Side-chain replacements in a nanobody directed at 6-carboxy-5,6,7,8-tetrahydropterin synthase

A tryptophan stands out in the largely helical site considered here, on the bacterial enzyme 6-carboxy-5,6,7,8-tetrahydropterin synthase. The binder was a nanobody of 125 residues. All structures and outcomes were predicted computationally, not measured, and real binding may differ.

Target sequence: MWIISKEFRFDAAHKLPHHDGKCQRLHGHSFVGKVSIKSDSLKSEGSQVGMVLDYGIIKKYLEPMRDRYLDHHYLNESTGLENPTSEELARWIFNYLKQDGLEGLYSVEIQETCTSSCIYFGEDEA

Starting nanobody: QVQLVETGGGLVQAGGSLRLSCAASGRTDSIYAIAWFRQAPGTEREFVALIYGMGKAKYADSVKGRFVISRDNDKNMAYLQMNSLKSEDTAIYYCGAQTRFRNRELTRASDYDYWGQGTQVTVSS

Computed backbone of the complex, before any changes:
């Protein structure tokens, strides 16, 4: 069994309207995301032989989503999330990539600060 | 603003094949998913097939194994290859585009933001 991961970064602003502190106001972060793919087998032929999935393919799924919805965006508006916590962002990204067809998708991790992170493993479709 | 134009409709005998094309123009970089729906007289638009940006496809049960949807993002085109056509496939076929991600199945007409004018497909026995 293998798990492979691809890291990506975005700078975004958000508000957490239900927070009873400073995060209720508009503020920004440099987020680090990590997508993990799980497989019990490796490709047996073709250009991906010996791989779970080419990292370039993962990048092709990530970049349009990152550029259109995350990087340099106001997340409350760009994602449609009322309360875009790290947990809600991880779930949103997971569901986007799963719907877009990134097979083997195992987890999405969001690091909002350098010392803390949230990992979402998915569940039944919402 | 996205504009969609369908082509490729026509008259075909049962058992025959037809290929529909959907040409997208305008802000095509905003398109997340493209779908085909169809409408017979007196009915609402019925889901036929959809394709996501990276090529994942979904089909209505009534067309699985007979229809194939494909997409060429460089040319901003989507295609519906219709094989083994039946008289019940007779309808106006519409191409729809969704330009905002919504975390749900995209099998309802209300999930699509832009539509073409439609192309008639008539299957004769």
């Amino acid at each position: 069994m293998w798990i492979i991961s691809k890291e990506f970064r975005f700078d975004a602003a958000h508000k957490l309207p239900h927070h009873d502190g400073k995060c209720q106001r508009l503020h920004g972060h440099s987020f680090v995301g990590k997508v993990s793919i799980k497989s019990d087998s490796l490709k047996s032929e073709g250009s991906q032989v010996g791989m779970v999935l080419d990292y370039g393919i993962i990048k092709k799924y990530l970049e349009p989503m990152r550029d259109r919805y995350l990087d340099h965006h106001y997340l409350n508006e760009s994602t449609g999330l009322e309360n875009p916590t790290s947990e809600e962002l991880a779930r949103w990204i997971f569901n986007y990539l799963k719907q877009d067809g990134l097979e083997g998708l195992y987890s999405v991790e969001i690091q909002e600060t350098c010392t803390s992170s949230c990992i979402y493993f998915g569940e039944d479709e919402a | 603003q996205v504009q969609l134009v369908e082509t490729g409709g026509g008259l075909v005998q049962a058992g025959g094949s037809l290929r529909l094309s959907c040409a997208a123009s305008g802000r095509t970089d905003s398109i997340y998913a493209i779908a085909w729906f169809r409408q017979a007289p007196g009915t609402e638009r019925e889901f036929v097939a959809l394709i996501y940006g990276m090529g994942k496809a979904k089909y209505a049960d009534s067309v699985k194994g007979r229809f194939v949807i494909s997409r060429d993002n460089d040319k901003n085109m989507a295609y519906l290859q219709m094989n083994s056509l039946k008289s019940e496939d007779t309808a106006i076929y519409y191409c729809g585009a969704q330009t905002r991600f919504r975390n749900r199945e995209l099998t309802r007409a209300s999930d699509y933001d832009y539509w073409g004018q439609g192309t008639q497909v008539t299957v004769s026995s």

Numbering runs sequentially along each chain and follows no antibody scheme. Every replacement was made in the binding loops (CDRs) of the parent, meaning the best nanobody up to that point.

The first design combined T99Q and F101M in CDR3. Neither original residue had assignable contacts, because the starting nanobody could not be placed reliably on the target. Predicted binding was reduced. The variant also lacked a settled position, leaving no structural explanation.

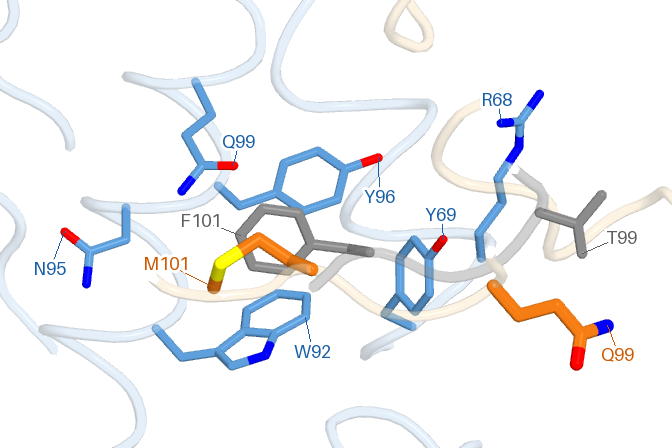
T99Q and F101M near target R68, Y69, W92 and Y96, with old side chains in gray, new ones in orange and target residues in blue. Here and below, any dashes link polar atoms that lie close in one sampled model; the text follows the consensus of the predictions, so the two can differ.

G53P replaced a CDR2 glycine, likewise without defined contacts. It was computed to be favorable, and this design became the parent. The nanobody now took a well-defined position, with P53 against target D100. Proline restricts the backbone and may have held the loop in a suitable shape.

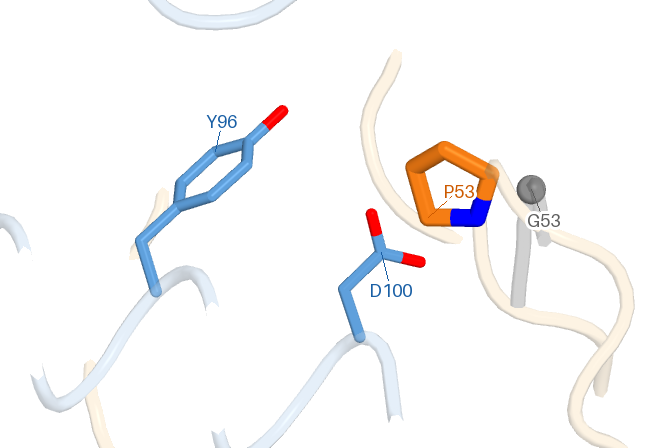
G53P beside target Y96 and D100.

In CDR1, Y32I replaced a tyrosine that lay against target Y96 and Q99 and hydrogen-bonded to the backbone of target Y96 and D100. Predicted binding was reduced. Isoleucine touched target Y69 and Y96 but made neither bond, which probably accounted for the cost. Binder K56 also lost its bond to target Q99, although the backbone of binder R102 gained one.

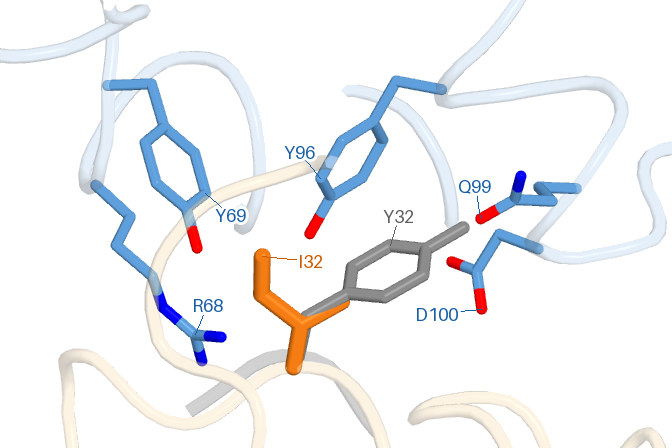
Y32I among target Y69, Y96, Q99 and D100.

F101Y added a hydroxyl to the CDR3 ring resting on target W92, N95, Y96 and Q99. With predicted binding essentially unchanged, the parent was kept. Tyrosine reached target Y69 and hydrogen-bonded to target Q99 and the backbone of N95 and Y96. These bonds may only have repaid the cost of removing water from the hydroxyl.

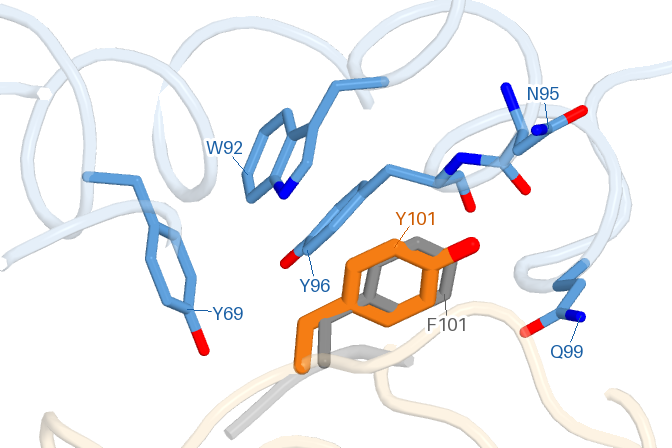
F101Y with target Y69, W92, N95, Y96 and Q99.

Y32V put a small branched side chain in place of the tyrosine bonded to the target backbone at Y96 and D100. The replacement was computed to be strongly unfavorable. No reliable placement remained, suggesting that valine lacked the reach and hydrogen bonding needed to anchor CDR1.

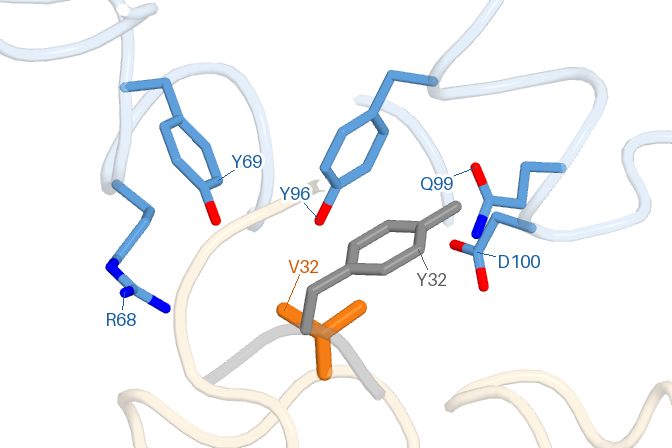
Y32V near target Y69, Y96, Q99 and D100.

F101L exchanged the ring lying on target W92, N95, Y96 and Q99 for an aliphatic group. This reduced predicted binding. Leucine touched only target W92 and Y96, while binder K56 and R104 lost their bonds to target Q99 and binder N103 left target N95. The broader ring apparently helped seat neighboring residues too.

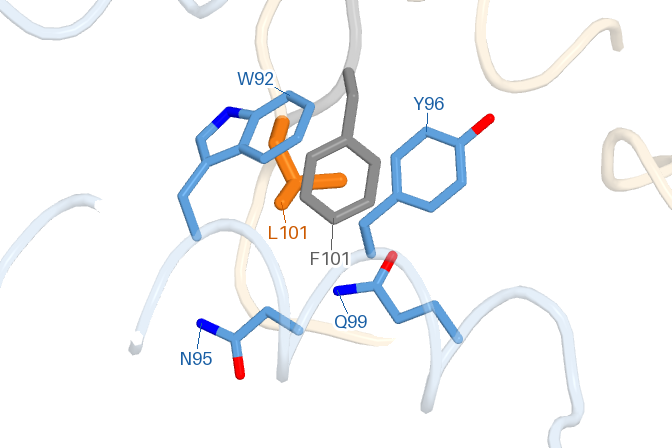
F101L against target W92, N95, Y96 and Q99.

Another design paired F101L with M54F in CDR2, where methionine contacted target K60, Y61 and D100 and bonded to D100 through its backbone. Predicted binding was greatly reduced, and the complex could not be modelled with confidence. Because F101L alone had cost less, the rigid phenylalanine at position 54 probably added harm, at least in this combination.

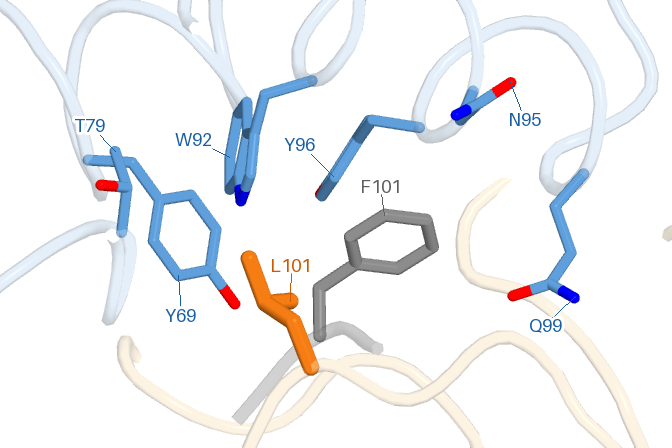
F101L in the double variant, superimposed on the parent's pose, near target Y69, W92, N95, Y96 and Q99.

Y52R introduced a positive charge where a CDR2 tyrosine leaned on target Q99 and D100. The computed effect was unfavorable. Arginine bonded to the backbone of target Q99 but lost contact with D100, despite their opposite charges. Binder Y32 and K56 also lost bonds to the target backbone, so the ring may have supported that surrounding network.

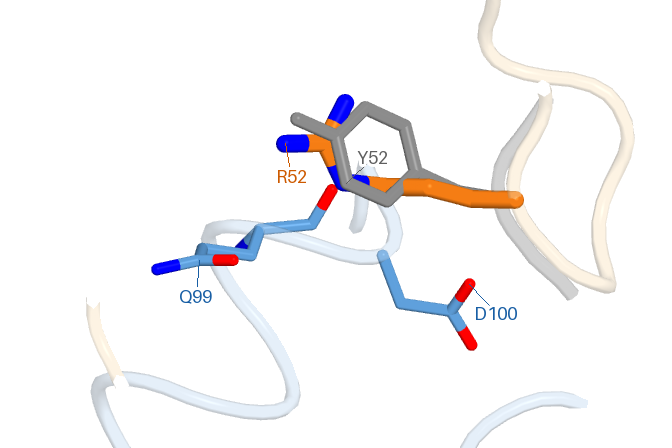
Y52R beside target Q99 and D100.

Y52W, at the same tyrosine, was combined with L106M, at a CDR3 leucine that only grazed target Q99. Predicted binding stayed about the same, and neither was retained. Tryptophan kept both of the tyrosine's contacts and bonded to the backbone of target Q99, methionine remained marginal, and binder R104 lost its bond to target Q99. Position 52 thus seemed to tolerate another aromatic ring.

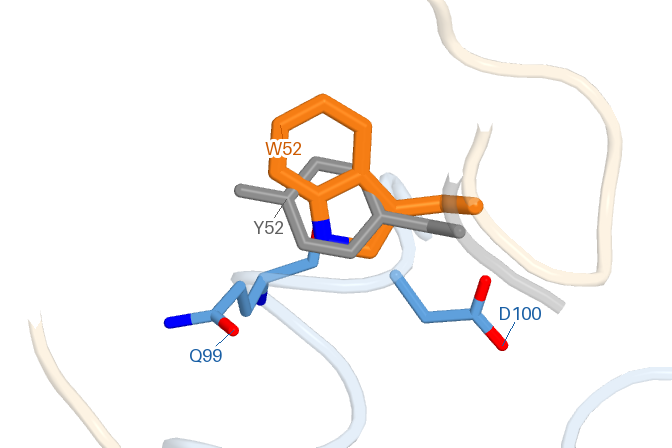
Y52W beside target Q99 and D100.

N103D placed an acid at a CDR3 position touching target N95. It was computed to be roughly neutral and was not carried forward. Aspartate added a hydrogen bond to target N95, perhaps offset by the cost of partly burying a charge.

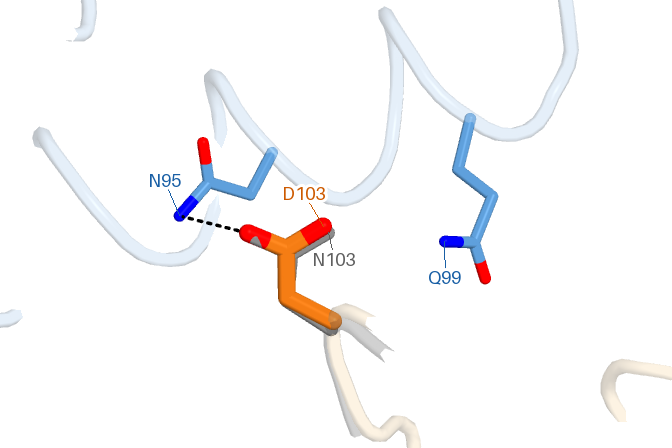
N103D with target N95 and Q99.

M54H replaced the methionine lying against target K60, Y61 and D100. Predicted binding was improved, giving a new parent. Histidine kept the contact with target Y61 and the backbone bond to D100, and added hydrogen bonds to target D100 and the backbone of K60. A compact ring able to donate and accept such bonds probably suited this partly polar surface better than methionine or phenylalanine.

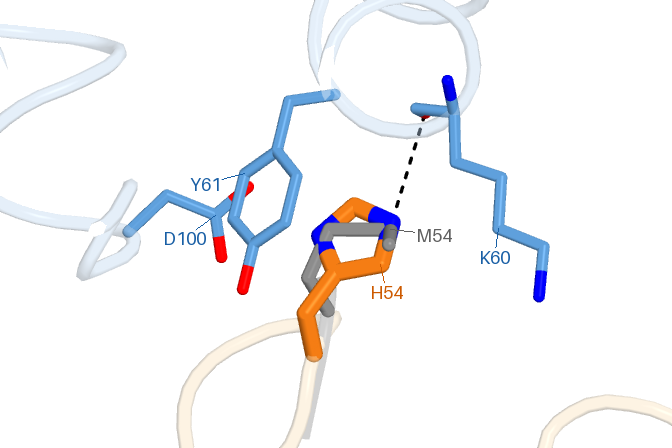
M54H among target K60, Y61 and D100.

R104V altered a CDR3 arginine whose only contact was a bond from its backbone to target Q99. The replacement was computed to be favorable and joined G53P and M54H in the parent. Valine made the same bond, so the contacts did not explain the gain.

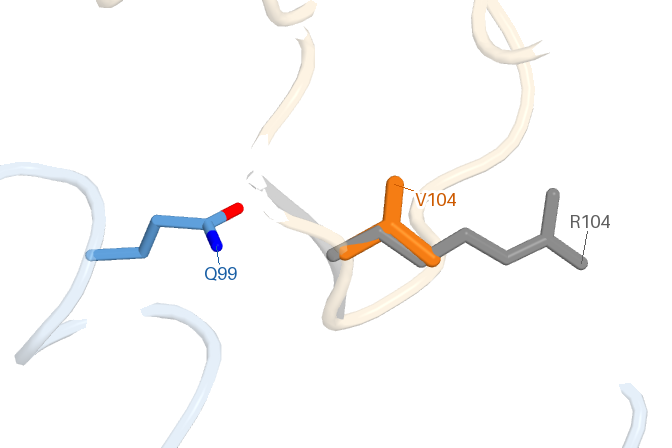
R104V next to target Q99.

F101W enlarged the ring on target W92, N95, Y96 and Q99, at a residue whose backbone now also bonded to target Y69. Predicted binding was sharply reduced. Tryptophan kept most of these contacts and hydrogen-bonded to target Q99, but binder Y52 and P53 lost contact with target D100, and binder Y32 lost its bond to target Y96. In this parent, the extra bulk may have displaced the other loops.

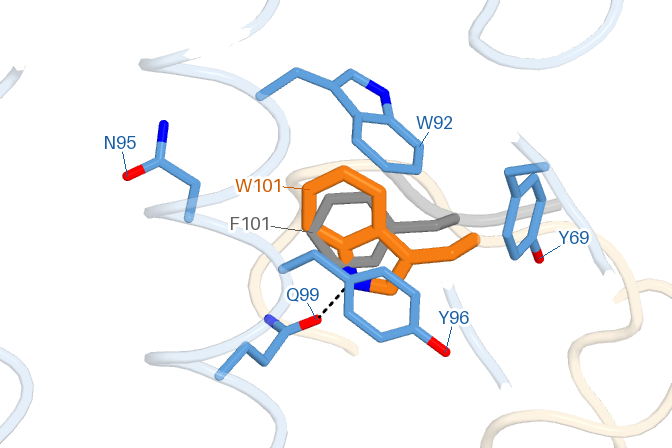
F101W with target Y69, W92, N95, Y96 and Q99.

Y32G removed the side chain that touched target Y96 and D100 and bonded to their backbone. The computed result was highly unfavorable. As with valine, the nanobody had no dependable placement, consistent with an anchoring role for tyrosine.

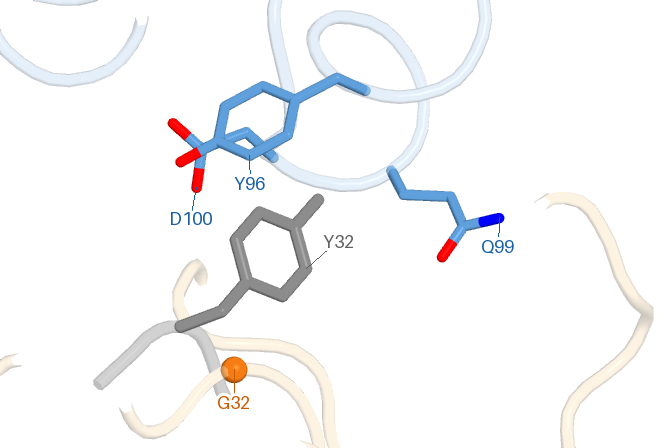
Y32G near target Y96, Q99 and D100.

In CDR3, T99D replaced a threonine in slight contact with target R68 and Y69. Predicted binding was reduced. Aspartate formed no salt bridge with target R68 and merely brushed Y69. Binder R100 gained contact with target Y69 while binder Y32 stopped resting on target D100, a shift that may have contributed.

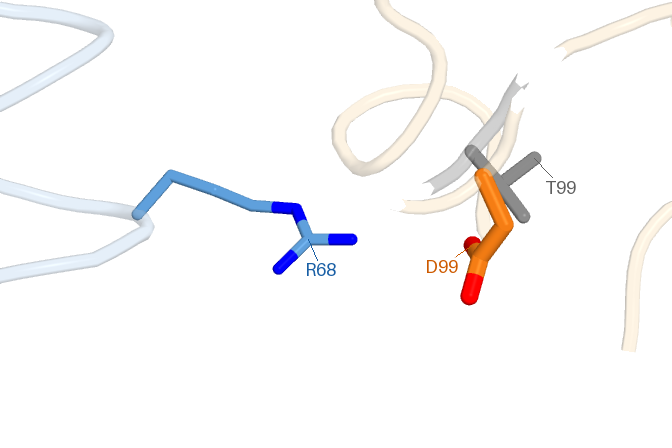
T99D near target R68.

F101W was next combined with L106G, changing both the phenylalanine on the target's W92 and Y96 patch and the leucine skimming target Q99. The pair was computed to be favorable, and both entered the parent. W101 made the same contacts as in the single variant, and G106 made no lasting ones. This time the CDR2 contacts with target D100 survived, binder Y32 reached target Q99, and binder K56 bonded to the backbone of target K98, although binder N103 lost a bond to target Q99. Glycine may have given CDR3 the room or flexibility to accommodate tryptophan, but L106G was never tested alone.

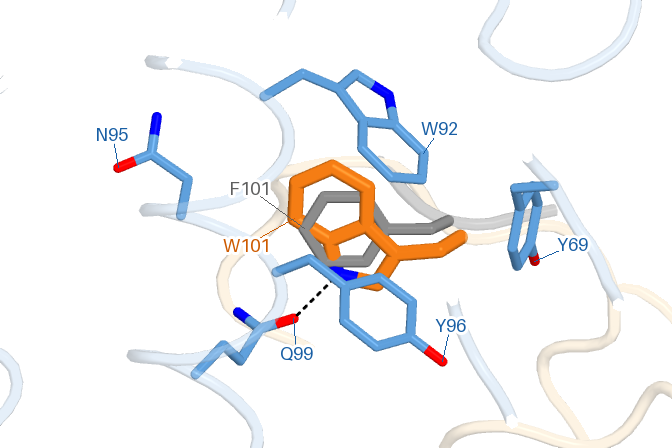
F101W in the design also carrying L106G, with target Y69, W92, N95, Y96 and Q99.

W101V shrank the residue that covered target W92, N95 and Y96 and bonded to Y69 and Q99. Predicted binding was greatly reduced. Valine still touched the target's aromatic residues but not N95 or Q99. Binder D29, S30 and R102 found new contacts, while binder Y32, K56 and N103 lost theirs with target Q99 or N95. The nanobody appeared to have shifted for want of a broad ring.

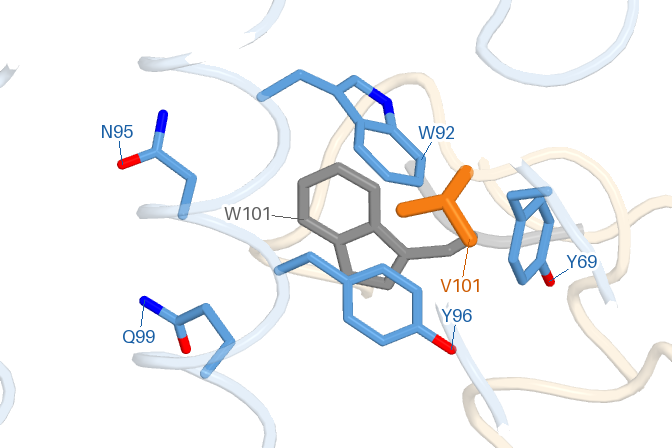
W101V against target Y69, W92, N95, Y96 and Q99.

R27K replaced a CDR1 arginine close to the similarly charged target R68. Predicted binding was practically unchanged, and the parent was kept. Lysine had no persistent target contact, suggesting that the repulsion had mattered little.

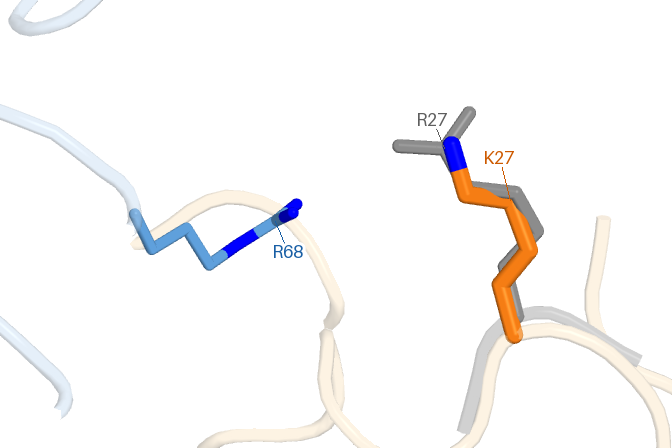
R27K near target R68.

The best design overall carried G53P, M54H, F101W, R104V and L106G. Its predicted binding was greatly improved over the start, and its interface was modelled with confidence.

Final nanobody: QVQLVETGGGLVQAGGSLRLSCAASGRTDSIYAIAWFRQAPGTEREFVALIYPHGKAKYADSVKGRFVISRDNDKNMAYLQMNSLKSEDTAIYYCGAQTRWRNVEGTRASDYDYWGQGTQVTVSS

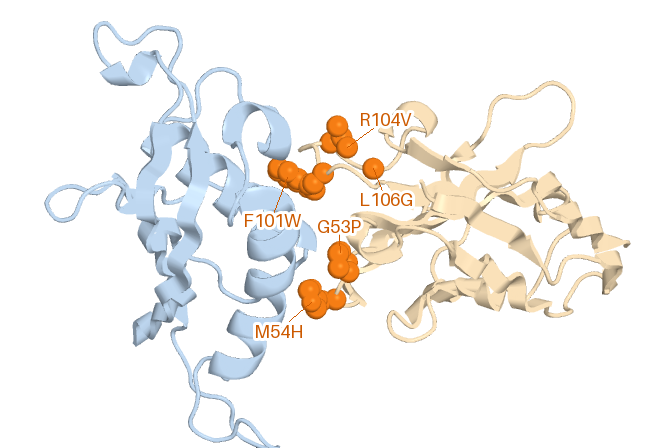
The final complex, with the target in pale blue, the nanobody in pale orange and side chains that differ from the start as orange spheres.

Against this target, the predictions favored a binder that covered the helical stretch from target W92 to D100 with rings and hydrogen-bonded to its backbone. On the binder, this meant tyrosine at 32, an aromatic residue at 52, proline at 53 and histidine at 54, all gathered around target D100. Binder position 101 needed an aromatic ring against target W92 and Y96, with tryptophan favored only alongside glycine at 106. Valine was preferred to arginine at 104, and binder K56 supplied bonds to the target backbone. The predictions argued against aliphatic or small residues at 32 and 101, and against arginine at 52 or aspartate at 99, even with an opposite charge nearby on the target.